# Designing a minibinder against minor tail protein Z

This site on minor tail protein Z poses a mixed chemical problem. An exposed strand edge offers backbone hydrogen bonds, while the neighbouring helices present aliphatic and aromatic side chains interspersed with polar and charged ones. The 72-residue binder meets this surface with two strands and two helices.

Target: MLQLNLQLDQELAYLEAQLMASVPQIQKAIDRALKKTARWLETHSKRELGRELKLPIKVLTVRFQHTFYLKDGEKAVSVWFGLNPVQVRHIGKARQNRRGTRVGKHQFDGAFSAVMKSEHLNVFRRKGRERLPIEVVRLPIEEQSNPIFERYYQRAQGRFTELLRQELNFSLNHEGA

Starting binder: MRLRIYRYYNPKTGKPWIGLELSVNPILIIPRFFFAFFASPSDPSNSRERSVEGLIAYLRLDEEEARRRRRR

None of these binders has been made or assayed; all structures and binding outcomes are computed. Each candidate carries substitutions in the template, the best design so far, and is compared with it. Residues belong to the binder unless marked as the target's.

## 1. F38Y

Q: F38, in the first helix, rests against target L15 and L19. Is F38Y predicted to help or harm binding?

A: Neither, really. Tyrosine makes no lasting contact, perhaps because its hydroxyl suits the leucines poorly, yet losing this packing seems to cost little. The template stays.

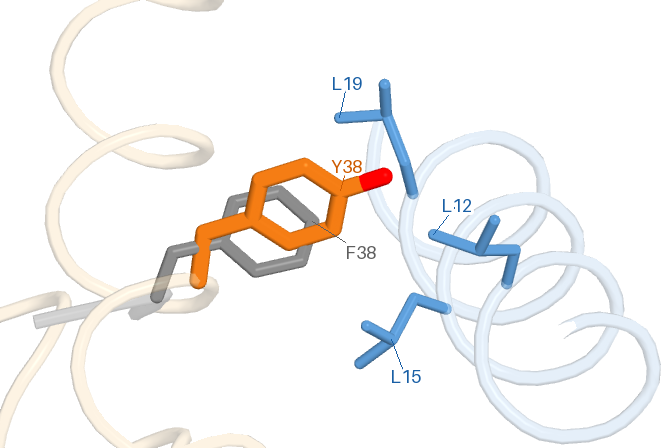
F38Y near target L12, L15 and L19, with the old side chain gray, the new one orange and target residues blue. Throughout, dashed lines are the polar contacts of just the one model drawn; only those that persist from model to model count as bonds in the text.

## 2. F38L

Q: F38L replaces the same ring, which touches target L15 and L19, with an aliphatic chain. Would you keep it or drop it?

A: Either way; predicted binding doesn't shift, so the template stands. Leucine reaches only target L15, again suggesting that the ring is dispensable.

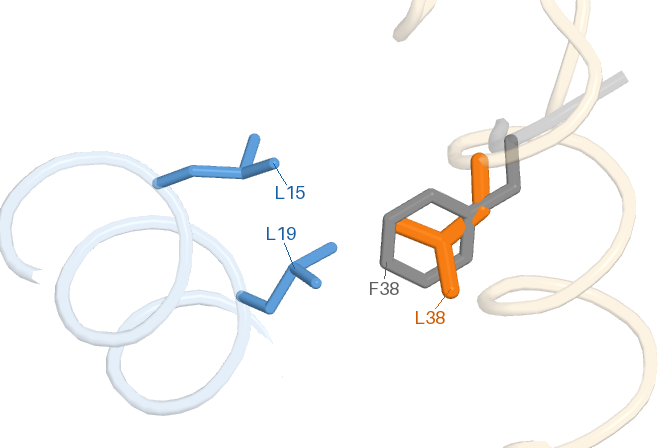
F38L beside target L15 and L19.

## 3. S23I

Q: S23, in the second strand, hydrogen-bonds to target E74 and touches target A76. Would switching to S23I improve predicted binding?

A: No, it's a lateral change and is not adopted. Isoleucine lies against target E74 without the hydrogen bond, and E21 loses its salt bridge to target K71. These polar links may be worth little because water competes for them.

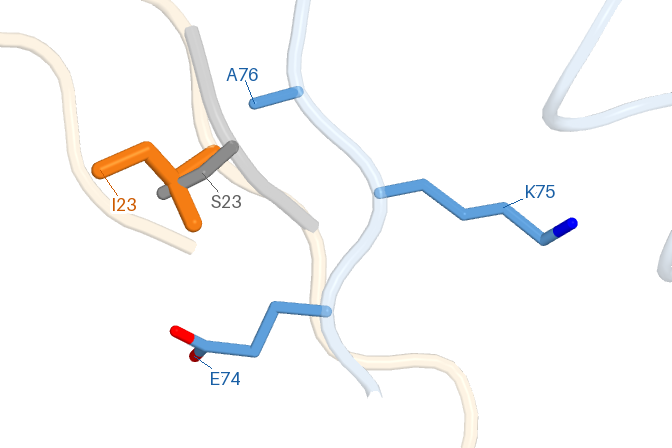
S23I with target E74, K75 and A76.

## 4. E21I

Q: Consider E21I. This second-strand glutamate hydrogen-bonds to target Y69, pairs with target K71 and touches target S78. Does the substitution raise, lower or preserve predicted binding?

A: Preserves it, leaving the template in place. Isoleucine retains only target S78, and R7 loses its salt bridge to target E142. The strand apparently does not depend on this charge.

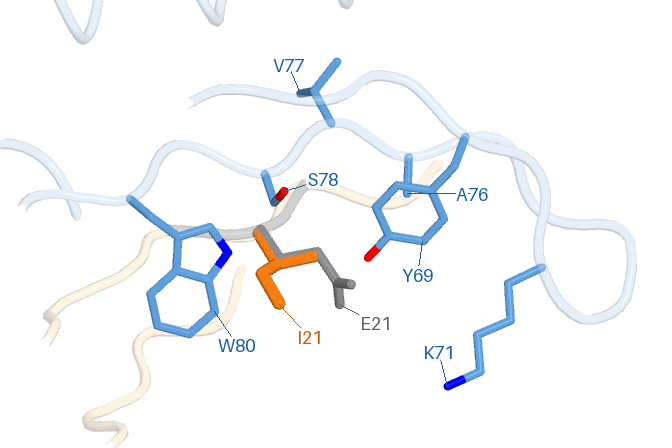
E21I with target Y69, K71 and S78.

## 5. L20I

Q: L20, in the second strand, nestles among target L41, Y152 and Y153 and bonds through its backbone to target V79. Does L20I reduce the modelled hold?

A: No, the modelled hold is unaffected and the template remains. Isoleucine exchanges target Y152 for F149 and keeps the rest. Either isomer seems to satisfy this hydrophobic patch.

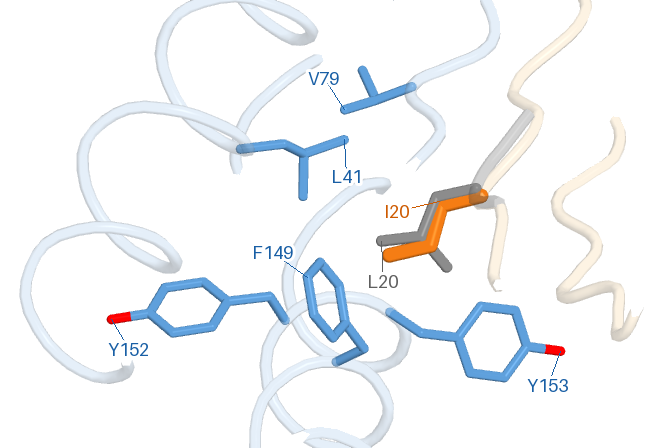
L20I among target L41, V79, F149, Y152 and Y153.

## 6. Y8R/P16I/V24I

Q: First-strand Y8 touches target W80. In the second strand, P16 touches target L83 and N84, and V24 meets target I30 and F160; their backbones bond to target L83 and K75, respectively. Should Y8R/P16I/V24I help or harm binding?

A: Neither, by prediction, so none is retained. R8 still meets target W80, I24 trades target I30 for L34, and the backbones of I16 and G14 bond to target N84. Some neighbouring contacts lapse, but the strand pairing survives, which may explain the tolerance.

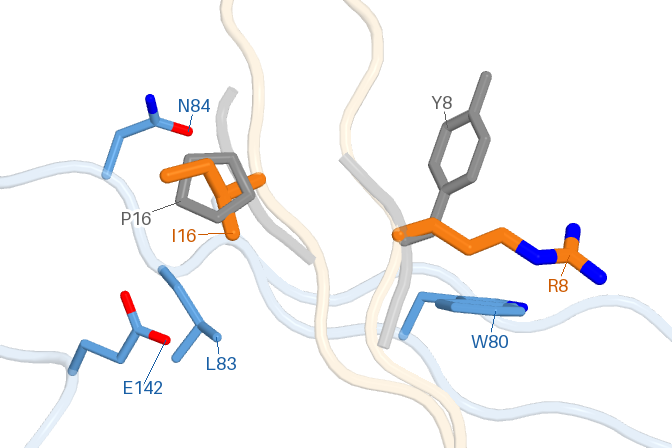
P16I and Y8R with target W80, L83, N84 and E142.

## 7. L3A/I5L/R48K

Q: First-strand L3 and I5 lean on target Y153, with L3 also reaching target A156. R48, in the second helix, touches target L172 and bonds to its backbone. Keep L3A/I5L/R48K or drop it?

A: Either way; computed binding holds level, and the template is unchanged. A3 and L5 still meet target Y153, adding target Q157 and E150 respectively, while K48 only grazes the surface. Small gains and losses may cancel.

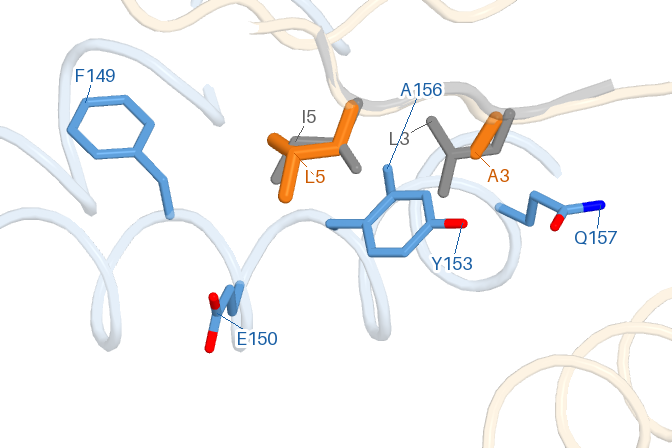
I5L and L3A with target E150, Y153, A156 and Q157.

## 8. Y6Q/I18Q/L55F

Q: First-strand Y6 touches target W80, and second-strand I18 sits against target F81, L83 and F149. L55, in the second helix, just brushes target L168. Would Y6Q/I18Q/L55F improve on the template?

A: No, it's a predicted setback and is discarded. Q6 keeps target W80 and F55 settles against target L168. Q18 retains its backbone bond to target F81, but its side chain leaves both phenylalanines, touching target L83 and Y153. R7 also loses its hydrogen bond to target N146. A polar amide in a hydrophobic patch is a plausible cause, though no substitution is isolated.

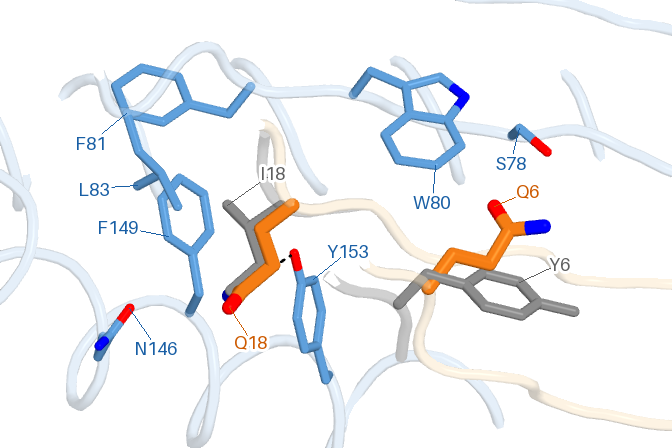
I18Q and Y6Q with target W80, F81, L83, F149 and Y153.

## 9. M1P/P16S/G19F

Q: Consider M1P/P16S/G19F. Terminal M1 lies against target Q157 and F160; in the second strand, P16 meets target L83 and N84, and G19 skims target V79 and W80. Does predicted binding rise, fall or hold?

A: It holds, and so does the template. P1 keeps target F160, and S16 bonds through its backbone to target L83 and N84. F19 meets target W80 as Y6 leaves it, so one ring may simply replace another.

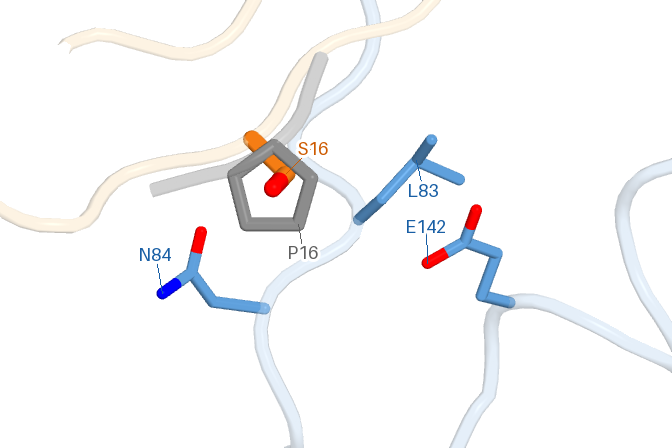
P16S with target L83, N84 and E142.

## 10. I5L/R48K/A66D

Q: I5 touches target Y153, R48 bonds to the backbone of target L172, and A66, in the second helix, scarcely reaches target Q157. Does I5L/R48K/A66D weaken the modelled hold?

A: No, the modelled hold becomes firmer, and this is the new template. L5 keeps target Y153, K48 loses the bond, and D66 hydrogen-bonds to target Q157. L3 also gains target Q157, and R70 bonds to the backbone of target Y153.

A carboxylate is a good partner for a glutamine amide. Since the other two substitutions brought no gain in candidate 7, A66D is the likeliest contributor, but that candidate also carried L3A, and A66D is not tried alone.

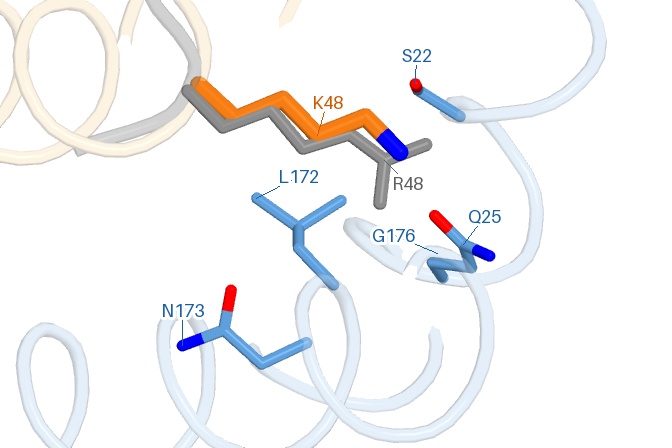
R48K near target S22, L172 and N173.

## 11. M1Q

Q: M1, at the binder's tip, rests on target Q157 and F160. Is M1Q expected to help or harm binding?

A: Harm, in the model, so methionine stays. Glutamine makes only glancing contact with target Q157, F160 and T161. The target's phenylalanine probably favors a nonpolar neighbour, consistent with proline keeping that contact in candidate 9.

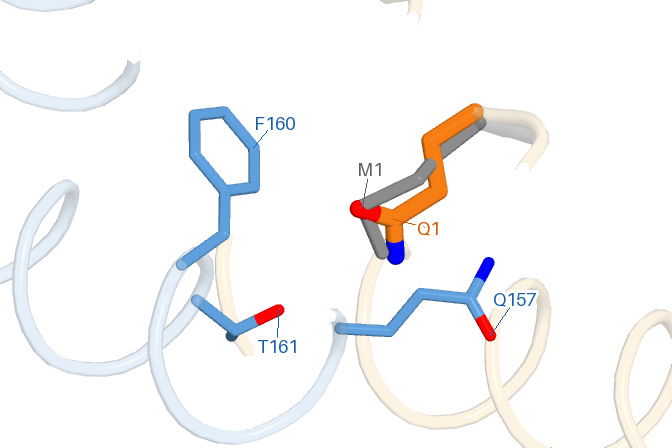
M1Q with target Q157, F160 and T161.

## 12. P31G

Q: P31, in the first helix, has no persistent contact with the target. Would you keep P31G or drop it?

A: Keep it; predicted binding improves, and this becomes the template. Glycine makes no lasting contact either, so contacts do not explain the gain. Removing proline's rigid ring might let the helix settle differently, but that is conjecture.

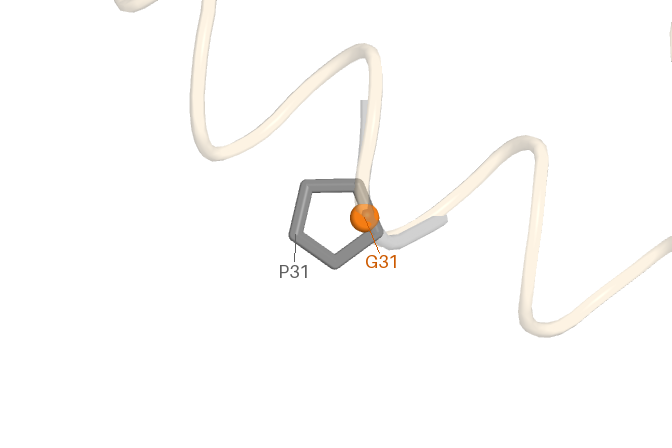
P31G, with no target residue close enough to be drawn.

## 13. L3A

Q: L3 now touches target Y153, A156 and Q157. Would L3A alone improve predicted binding?

A: No, it's a sideways move, and leucine stays. Alanine loses target A156 but keeps the others. M1 and L22 make new contacts with target Q157, while R67 loses its bond to the backbone of target Q154. Bulk seems optional here.

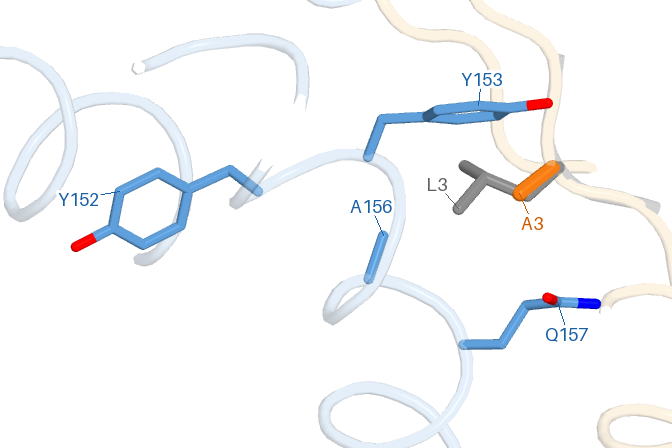
L3A with target Y153, A156 and Q157.

## 14. F34A

Q: Consider F34A, which removes a first-helix ring lying against target L19. Does it raise, lower or preserve computed binding?

A: Preserves it, with no change of template. Alanine still touches target L19 and F33 now joins it, possibly compensating for the missing ring.

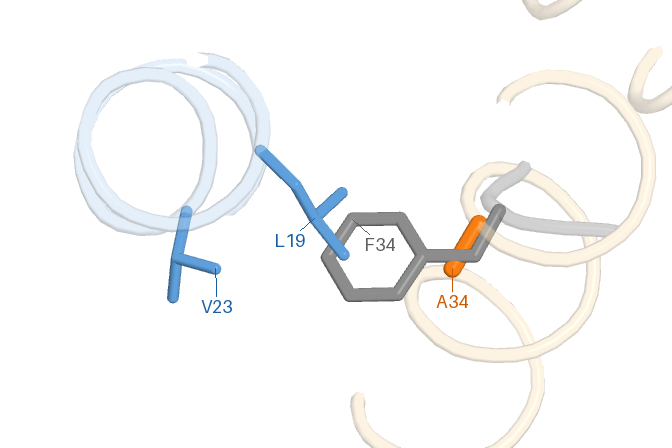
F34A beside target L19 and V23.

## 15. P16R

Q: P16 rests on target L83 and N84, with a backbone bond to the former. Does P16R loosen the predicted hold?

A: No, the predicted hold is unaffected, and proline stays. Arginine keeps that bond, adds a backbone bond to target N84 and forms a salt bridge with target E142. However, R7 loses its bridge to target E150 and L20 leaves target L41, perhaps offsetting the gains.

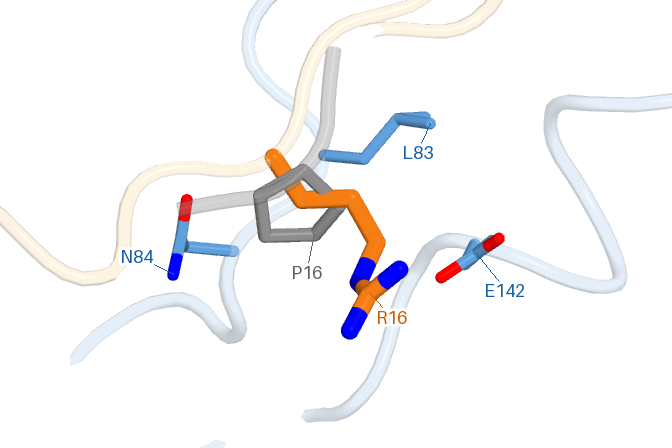
P16R with target L83, N84 and E142.

## 16. F38R

Q: F38R puts a charge where phenylalanine meets target L15 and L19. Does the model say it helps or harms binding?

A: Neither, and the template carries on. Arginine finds no stable partner. Together with the tyrosine and leucine results, this suggests that position 38 contributes little.

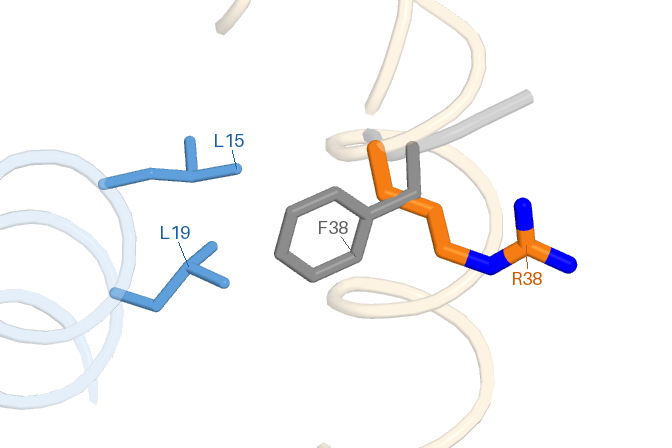
F38R near target L15 and L19.

## 17. Y8L/P16R/F34A

Q: Y8 touches target W80, P16 target L83 and N84, and F34 target L19. Keep Y8L/P16R/F34A or drop it?

A: Either way; predicted binding doesn't move, so the template stands. L8 and A34 keep their partners. R16 pairs with target E142, and R7 switches to it from target E150. Two of these substitutions are neutral alone, and the combination shows no sign of synergy.

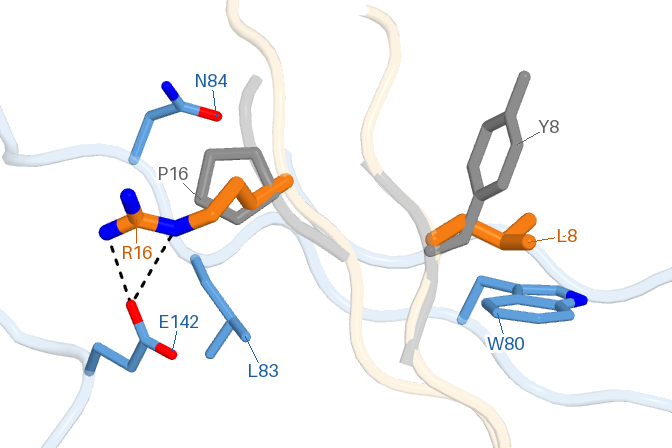
P16R and Y8L with target W80, L83, N84 and E142.

## 18. P16A

Q: P16A removes the ring that meets target L83 and N84. Would it improve on the template's predicted binding?

A: No, it's an even trade and is not adopted. Alanine's backbone bonds to both target residues, while L20 leaves target L41. Every residue tried at position 16 keeps the bond to target L83, suggesting that the backbone matters more than the side chain.

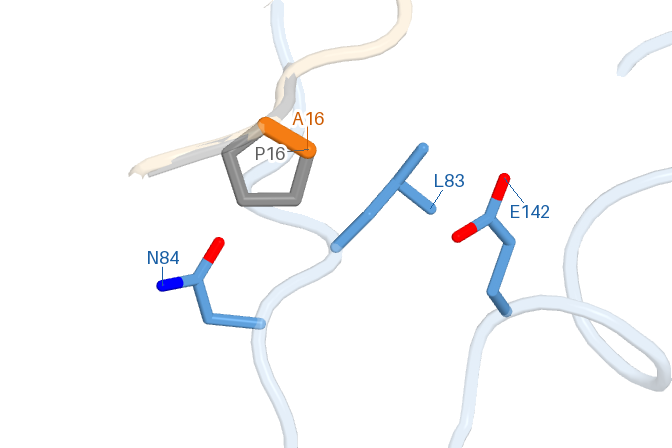
P16A with target L83, N84 and E142.

## What the predictions favor

The best design is candidate 12, carrying I5L/P31G/R48K/A66D. It is predicted to bind far better than the starting binder, and its interface is modelled with confidence.

Final binder: MRLRLYRYYNPKTGKPWIGLELSVNPILIIGRFFFAFFASPSDPSNSKERSVEGLIAYLRLDEEEDRRRRRR

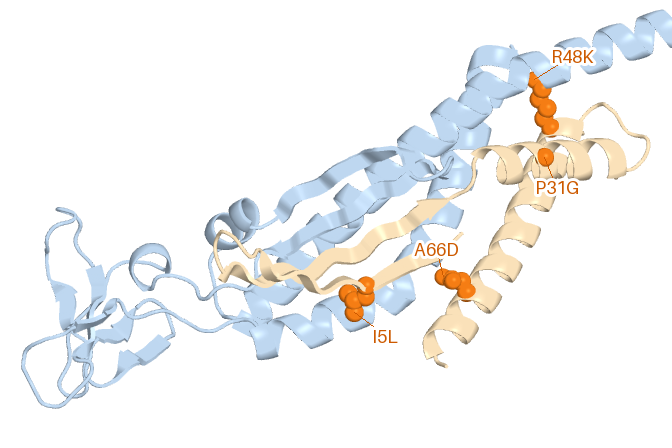
The final complex, with the target pale blue, the binder pale orange and side chains that differ from the start as orange spheres.

The predictions favor a strand that pairs with the target's edge, through backbone bonds from positions 16, 18, 20, 22 and 24 to target L83, F81, V79, V77 and K75. Nonpolar side chains at 18, 20, 22 and 24 cover target F149, Y153, L34 and F160, and W17 lies against target W80. Position 1 appears to need a nonpolar side chain beside target F160.

In the second helix, the favored design has D66 and R70 hydrogen-bonding to target Q157, while V52 and I56 lie along the same target helix. Glycine is preferred to proline at 31, for reasons the contacts do not reveal. Positions 3, 16, 21, 23, 34 and 38 tolerate the replacements tried, and an added salt bridge at 16 brings no predicted gain. The predictions argue against glutamine at position 1 and, less certainly, against a polar side chain in the hydrophobic patch around position 18.